# Designing a minibinder for a gluconate 2-dehydrogenase subunit 3 family protein

The target is a gluconate 2-dehydrogenase subunit 3 family protein from Brevibacterium.

Target sequence: MATQPQHSTTDRSSGEGIGFALLEAVFATTPADRAPDADTDVVHRLETFHETYPNVGDDLQALINLGEAPVREVMGEDMMAGRLKSEALMDAAMSFANLDPRVSTAADAAAHSRADLEAAYTAVPGLGAGTFEQFLSRLGLPGSEG

Starting binder sequence: SSEEFFKKMAKILERLRKDYKEERKNAKTEEERRELRKIYLNNLEYIKRFLERKGLLNERFLRIFRKVAQ

This is the structural model for those sequences.
Amino acid sequence: MATQPQHSTTDRSSGEGIGFALLEAVFATTPADRAPDADTDVVHRLETFHETYPNVGDDLQALINLGEAPVREVMGEDMMAGRLKSEALMDAAMSFANLDPRVSTAADAAAHSRADLEAAYTAVPGLGAGTFEQFLSRLGLPGSEG
Amino acid sequence: SSEEFFKKMAKILERLRKDYKEERKNAKTEEERRELRKIYLNNLEYIKRFLERKGLLNERFLRIFRKVAQ
Repeated sequence: MATQPQHSTTDRSSGEGIGFALLEAVFATTPADRAPDADTDVVHRLETFHETYPNVGDDLQALINLGEAPVREVMGEDMMAGRLKSEALMDAAMSFANLDPRVSTAADAAAHSRADLEAAYTAVPGLGAGTFEQFLSRLGLPGSEG
Repeated sequence: SSEEFFKKMAKILERLRKDYKEERKNAKTEEERRELRKIYLNNLEYIKRFLERKGLLNERFLRIFRKVAQ
């Protein structure tokens, strides 16, 4: 039996940690003015980030502790809605960390309704319903297959 | 509530400080400690600006920032 990352076919409980899900949702798109090889760069940078900072994968406090500058150094200076994607990421982490009850992990997020999570996510300029669906899907929460 | 938000942010900042101090103790060179402090202070400044942008930076928060920057 293959143990490849094709969990969507056989195992819905294998969602990513909330930090990695957020990172991937925020950085998945290529800015319009980047070089043609920018998509390859984003994939490589995501892989590098996962390898460099595995401890922030399911720990939003650890992501907040890491800070905006190290994220930008690894992920680059891509923009969304007139600001750095790295800033949007950190704003989102803070938004989730301020939910009641506090969200630090994917398990914490599962205690919240979709509406709670969507409000926290979309409170960040540049983060909308489209990337929220990707975020929710990567977390593996109910309703993410929409 | 505003009091619940303050308590949550204060806890986030105190954990940030605690984790920084632990990382600093484990650093092997003065150059590493200097870089860790630079990243930490930049992060504190980012969080301060986050609060300011939302209109939530007040004297209670400023006291925390002064404390944790030490």

However plausible they seem, all structures and binding effects here are computed predictions, not measurements.

## Trial 1

What happens when the starting binder receives L16R/Y46W?

Prediction: The modelled interaction gets much weaker. Binder Leu16, in the first helix, rests against target Asn65. Binder Tyr46, in the second, lies against target Glu68, Glu87 and Met90 and hydrogen-bonds to Asp91 and the backbones of Glu87 and Asp91. Tryptophan is bulkier and lacks tyrosine's hydroxyl, while arginine adds length and charge. The variant has no reliable placement on the target, and either substitution could be responsible.

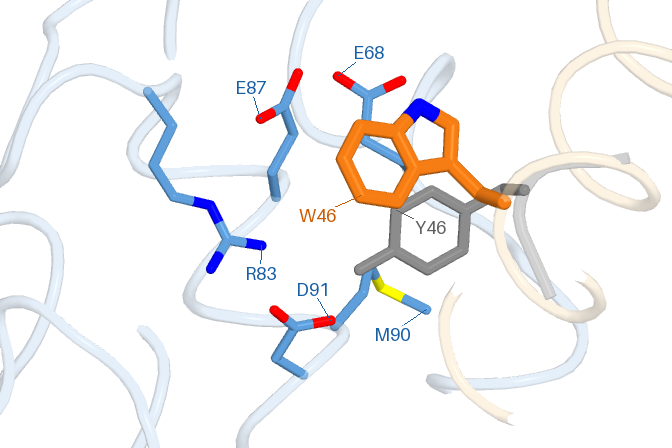
Y46W with the old side chain in gray, the new one in orange, and target residues including Glu68, Glu87, Met90 and Asp91 in blue. Dashes in these pictures mark polar contacts in a single prediction; the text counts only contacts that most of the models share.

## Trial 2

How does the starting design respond to I39M/Y46S?

Prediction: The effect is strongly negative. Binder Ile39, in the second helix, only grazes target Leu66, whereas Tyr46 has many partners. Serine keeps a hydroxyl but has neither the ring nor the reach of tyrosine. That loss is a plausible cause, though Met39 may contribute.

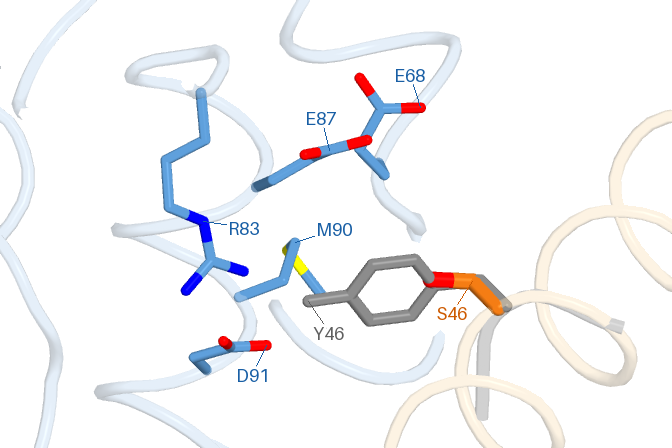
Y46S overlaid on the earlier pose, with target Glu68, Glu87, Met90 and Asp91.

## Trial 3

What does reversing a charge in the first helix with K8E do?

Prediction: Binding is expected to be severely impaired. Binder Lys8 hydrogen-bonds to the backbones of target Asn98 and Leu99 and lies against Asn98 and Asp100. Glutamate cannot donate those bonds and would bring negative charge near Asp100, which may explain why no convincing complex emerges.

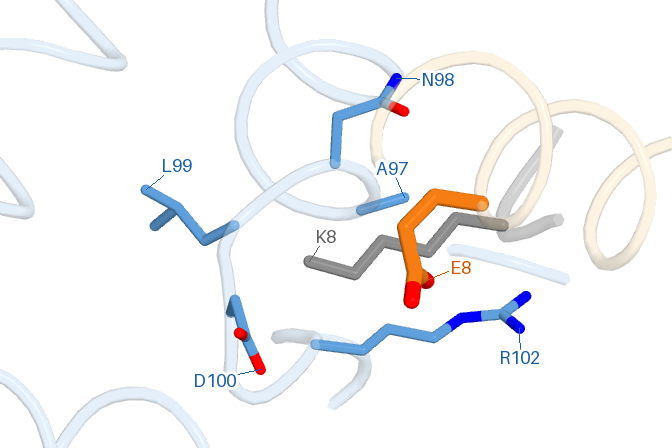
K8E beside target Asn98, Leu99 and Asp100.

## Trial 4

Does I12H/R15Q, also in the first helix, alter the interaction?

Prediction: Computed affinity is far lower. Binder Ile12 packs against target Ile64, and its backbone hydrogen-bonds to Gln61. Binder Arg15 also touches Gln61 and sits near the similarly charged target Arg102. Glutamine should relieve that repulsion, so the polar histidine replacing a hydrophobic contact is the likelier culprit, although the pair does not separate them.

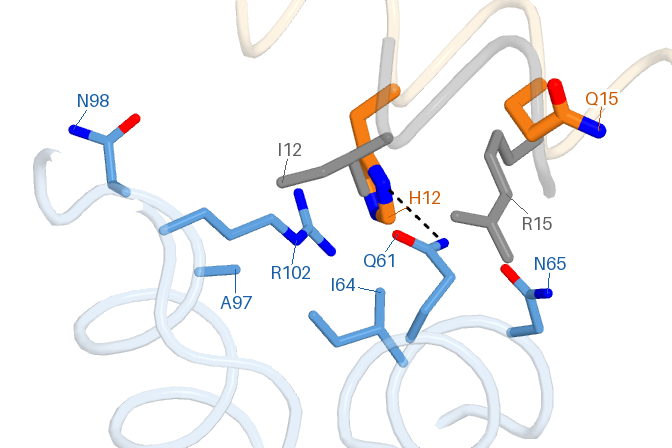
I12H/R15Q with target Gln61, Ile64 and Arg102.

## Trial 5

What follows from N43R in the second helix?

Prediction: The modelled interaction weakens sharply. Binder Asn43 hydrogen-bonds to the backbones of target Ile64 and Asn65, at the end of a target helix. A short amide suits such close pairing. Arginine can also donate hydrogen bonds, but is probably too long to make them here.

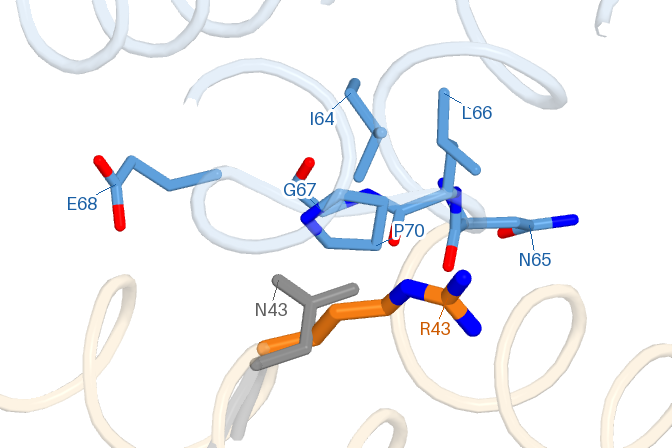
N43R overlaid on the earlier pose, with target Ile64, Asn65, Leu66 and Gly67.

## Trial 6

How does R53Y, farther along that helix, fare?

Prediction: It has a large negative effect on modelled binding. Binder Arg53 forms a salt bridge with target Asp91, despite lying near the positive target Arg83. Uncharged tyrosine cannot replace the bridge, and the variant finds no dependable pose. The attraction to Asp91 seems to matter more than the nearby repulsion.

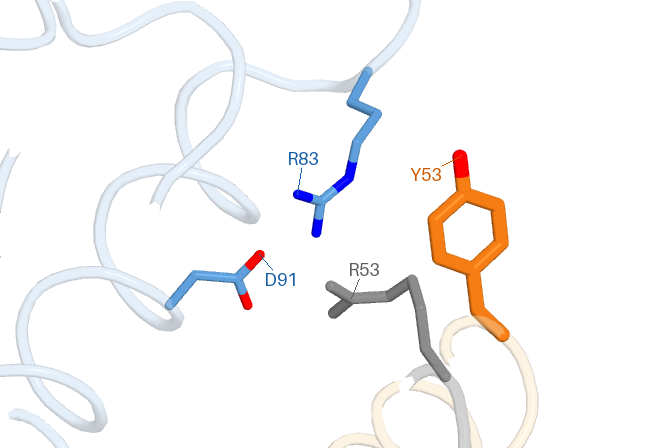
R53Y near target Arg83 and Asp91.

## Trial 7

What comes of changing both helices with L16F/R53M?

Prediction: Affinity is expected to be much lower. Methionine is long and flexible like arginine, but cannot form the salt bridge to target Asp91. Phenylalanine puts a larger ring where binder Leu16 meets target Asn65. The missing charge, the added bulk or both could account for the result.

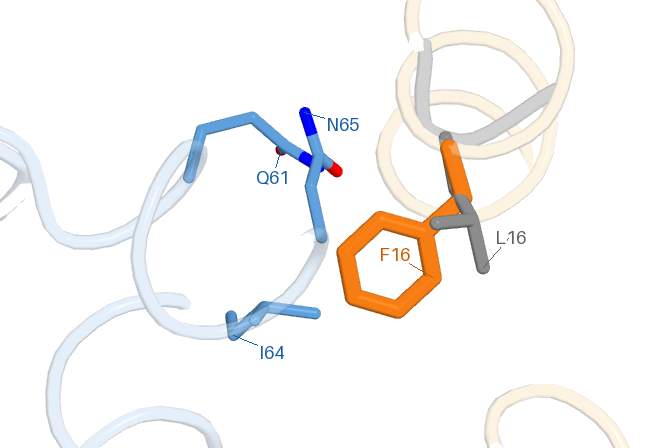
L16F overlaid on the earlier pose, with target Gln61, Ile64 and Asn65.

## Trial 8

What does a neutral residue, introduced by K8T, do?

Prediction: This substitution is predicted to impair binding greatly. Threonine is probably too short to reach the backbones of target Asn98 and Leu99, and it offers no charge to complement Asp100. The result with glutamate therefore seems to involve losing lysine, and not merely adding repulsion.

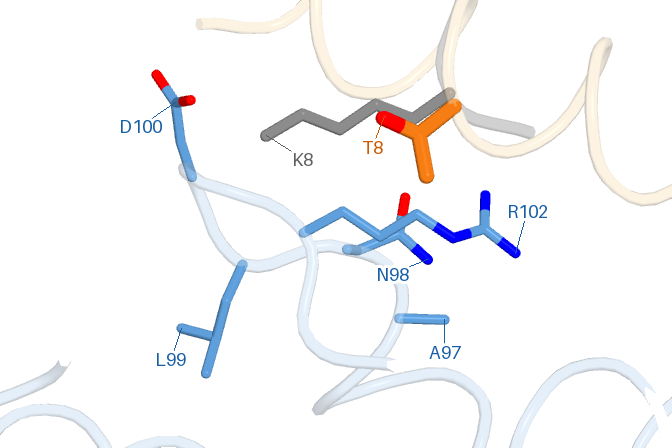
K8T overlaid on the earlier pose, with target Asn98, Leu99 and Asp100.

## Trial 9

How does F50L in the second helix affect the design?

Prediction: The computed interaction is far weaker. Binder Phe50 lies against target Asp91 and Met94. Aromatic rings pack well against methionine, and leucine, though hydrophobic, lacks that broad, flat face. Shape may matter here, but with no trustworthy pose for the variant, this is only an inference.

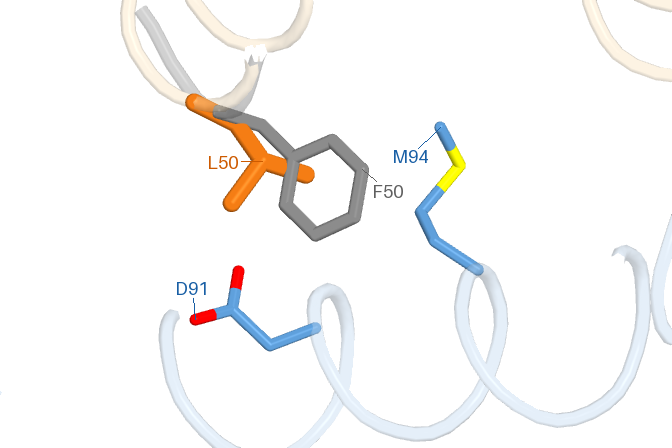
F50L overlaid on the earlier pose, with target Asp91 and Met94.

## Trial 10

What is the effect of an aromatic residue at position 43, through N43W?

Prediction: The effect is heavily negative. Tryptophan's large, rigid ring is unlikely to reproduce binder Asn43's hydrogen bonds to the backbones of target Ile64 and Asn65. Together with the arginine result, this suggests a site with little room for large side chains.

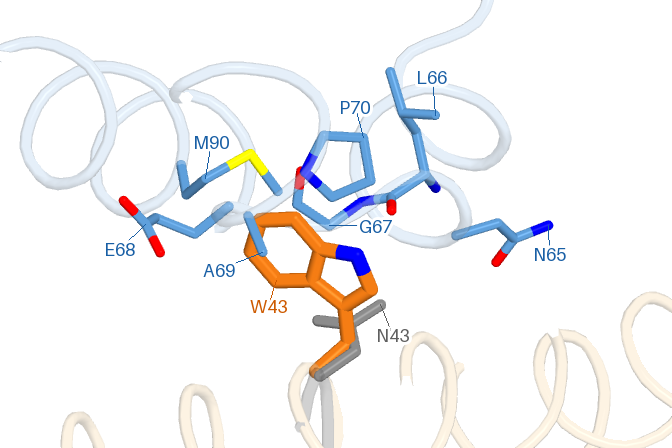
N43W overlaid on the earlier pose, with target Asn65, Gly67, Glu68 and Pro70.

## Trial 11

What happens when R53D reverses the charge at position 53?

Prediction: Modelled affinity is lower. The salt bridge to target Asp91 disappears, and binder Asp53 makes no lasting contact with the target, even with the positive Arg83. This again points to the value of the bridge. The contacts do not explain why aspartate costs less than tyrosine.

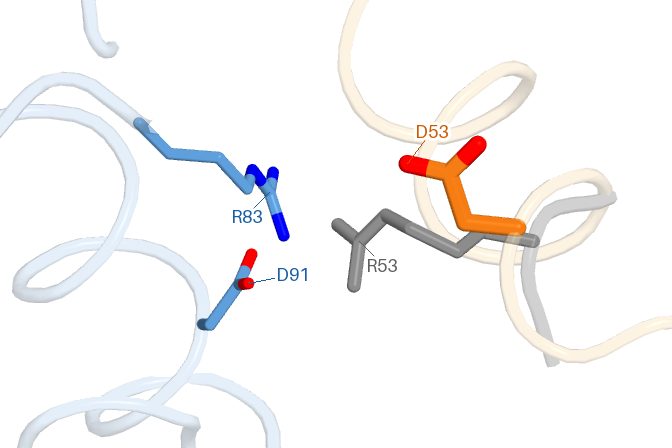
R53D near target Arg83 and Asp91.

## Trial 12

How does the starting design handle F50M?

Prediction: Binding is computed to be greatly impaired. Methionine replaces the rigid ring of binder Phe50 with a slender, flexible chain, and no reliable complex emerges. As with leucine, hydrophobicity alone seems insufficient against target Asp91 and Met94.

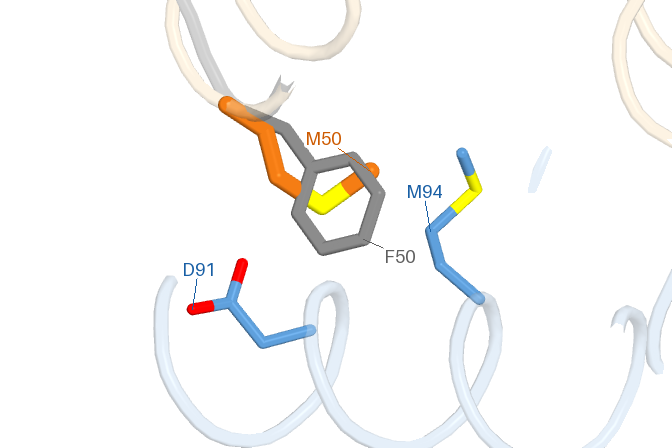
F50M overlaid on the earlier pose, with target Asp91 and Met94.

## Trial 13

What does shortening a side chain with L16A do?

Prediction: The modelled interaction gets stronger. Where binder Leu16 presses against target Asn65, alanine only brushes Gln61 and Asn65. Less contact may help because a bulky hydrophobic group suits these polar neighbors poorly, and alanine also favors helices. This fits the earlier arginine and phenylalanine variants, though neither isolates position 16. The L16A variant becomes the best design so far.

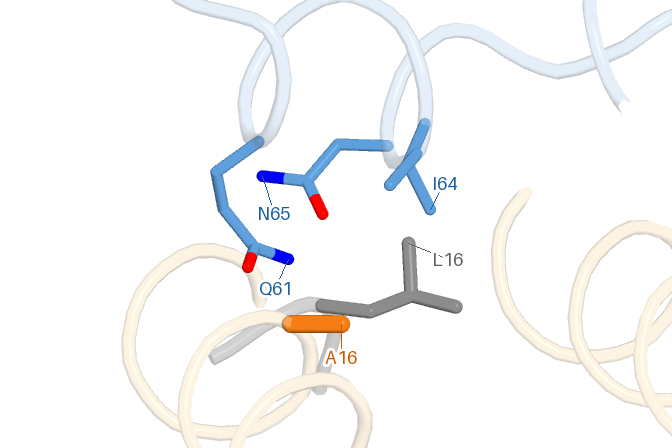
L16A beside target Gln61, Ile64 and Asn65.

## Trial 14

With Ala16 in place, what does F50I do?

Prediction: Computed affinity is about unchanged. Binder Ile50 makes only slight contact with target Asp91 and Met94. Binder Tyr46 also loses hydrogen bonds to Asp91 and the Glu87 backbone, and binder Arg53 loses its salt bridge. The contacts do not explain why these losses are tolerated. Leucine and methionine were tried without Ala16, so the comparison is imperfect, but the ring is evidently not always essential. Phe50 stays.

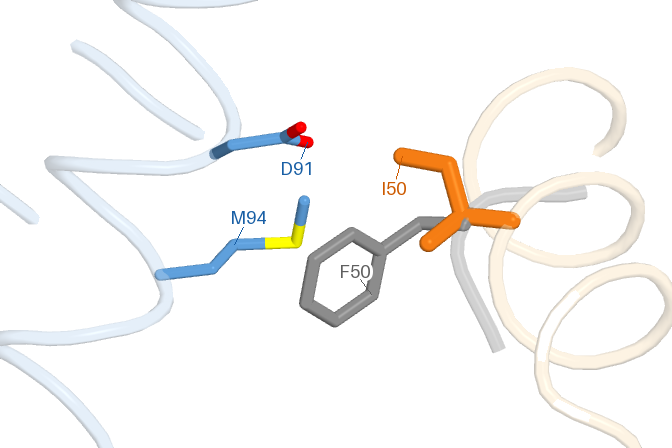
F50I beside target Asp91 and Met94.

## Trial 15

How does K8R/D19S affect the best design so far?

Prediction: The pair is predicted to improve binding. Binder Arg8 keeps lysine's contact with target Asn98 and the hydrogen bond to its backbone, but no longer packs against Leu99 or Asp100. In the same helix, binder Ser19 gives up Asp19's hydrogen bond to target Asn65 and only skims that residue. Arginine preserves a long, positive donor, while serine removes bulk and charge. Neither can be credited alone, and both are carried forward with Ala16.

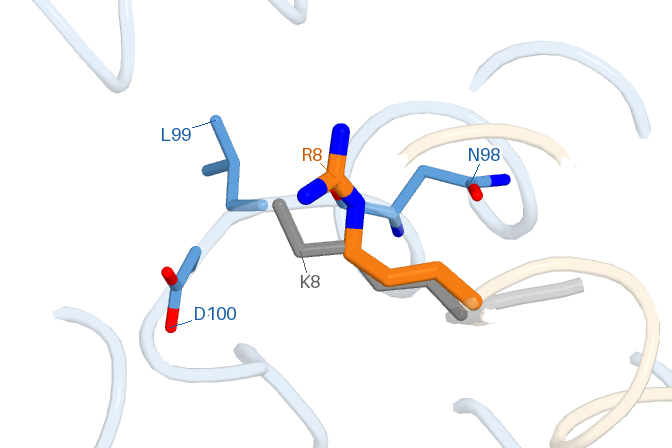
K8R beside target Asn98, Leu99 and Asp100.

## Trial 16

What does the charge reversal R15E do to the best design so far?

Prediction: The effect is positive. Binder Arg15 lies against target Gln61 and Arg102, bringing two positive charges together. Glutamate keeps the Gln61 contact and forms a salt bridge with Arg102. Turning repulsion into attraction is the likely benefit, even though binder Lys11 now sits near Arg102. Glu15 is kept.

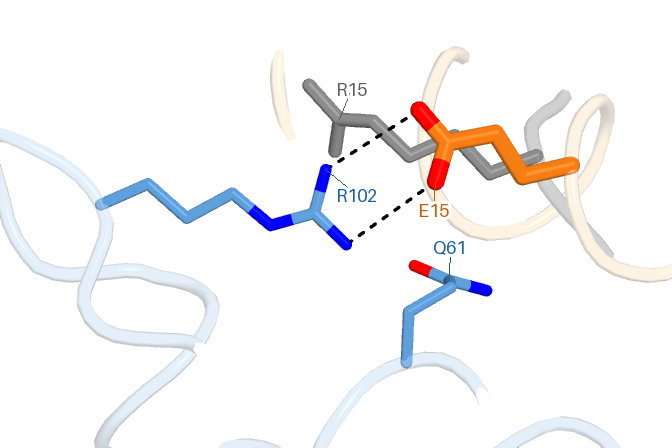
R15E with target Gln61 and Arg102.

## Trial 17

Does T29S, in a loop of the binder, make a difference?

Prediction: Modelled binding stays essentially the same. Neither threonine nor serine at this position makes a stable target contact, and the two are chemically similar. Binder Tyr46 loses its packing against target Glu68, at no evident cost. The substitution is not carried forward.

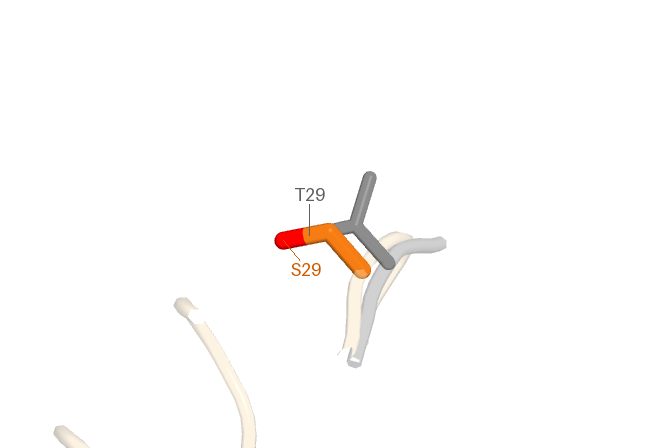
T29S, with no target residue close enough to be drawn.

## Trial 18

What happens when the best design so far receives R8Y?

Prediction: Computed affinity is much lower. Binder Arg8 touches target Asn98 and hydrogen-bonds to its backbone. Tyrosine can donate a hydrogen bond, but it is rigid and uncharged, and the variant has no credible pose. Taken with glutamate and threonine, this suggests that the site needs length, flexibility and positive charge. Arg8 stays.

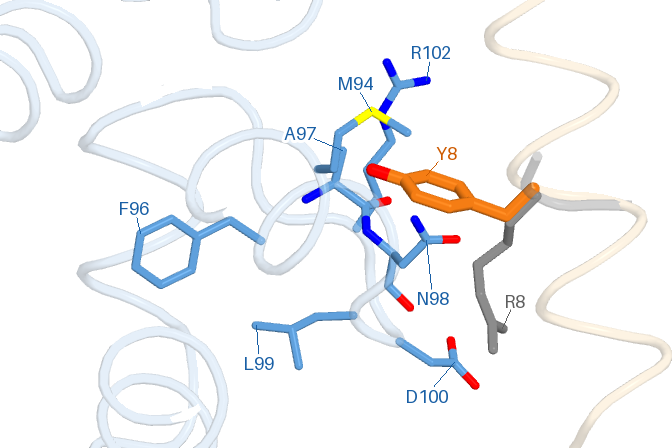
R8Y overlaid on the earlier pose, with target Ala97, Asn98, Leu99 and Asp100.

## What this target wants from a binder

The best design overall comes from trial 16 and carries K8R/R15E/L16A/D19S. It is predicted to bind far better than the starting design, with a confidently modelled interface.

Final binder sequence: SSEEFFKRMAKILEEARKSYKEERKNAKTEEERRELRKIYLNNLEYIKRFLERKGLLNERFLRIFRKVAQ

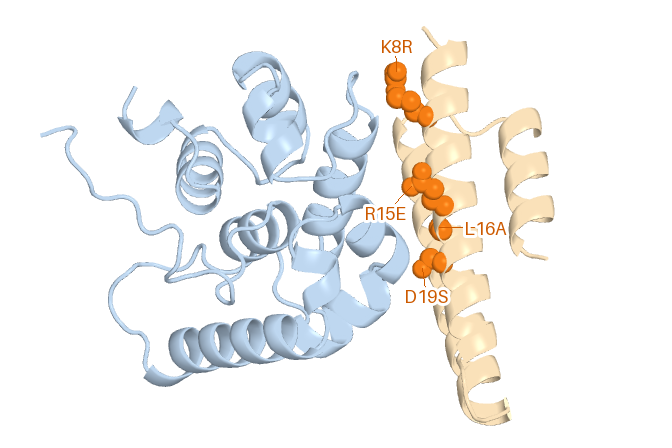
The final complex, with the target in pale blue, the binder in pale orange, and side chains that differ from the start as orange spheres.

On the binder's first helix, the predictions favor arginine or lysine at position 8, bonding to the backbone of target Asn98, and glutamate at 15, paired with target Arg102. They favor a small residue at 16 near target Asn65. Serine at 19 is compatible, though its own contribution is unknown. Binder Ile12 supplies hydrophobic contact with target Ile64 and Ala97, while binder Phe5, Met9 and Ile47, never varied, cover target Met94 and Asn98.

On the second helix, the predictions favor keeping the compact Asn43 against the backbones of target Ile64 and Asn65, and the positive Arg53 opposite target Asp91. Binder Tyr46 provides both a ring and hydrogen bonds around target Glu87, Met90 and Asp91, although it was only replaced alongside other substitutions. Phenylalanine suits position 50 against target Met94, with isoleucine about equal once Ala16 is present.

The predictions argue against acidic, short or aromatic residues at binder position 8, large ones at 43, leucine or methionine at 50, and removing the positive charge at 53. Histidine at 12, bulk at 16 and replacing Tyr46 also look risky, on the weaker evidence of paired substitutions.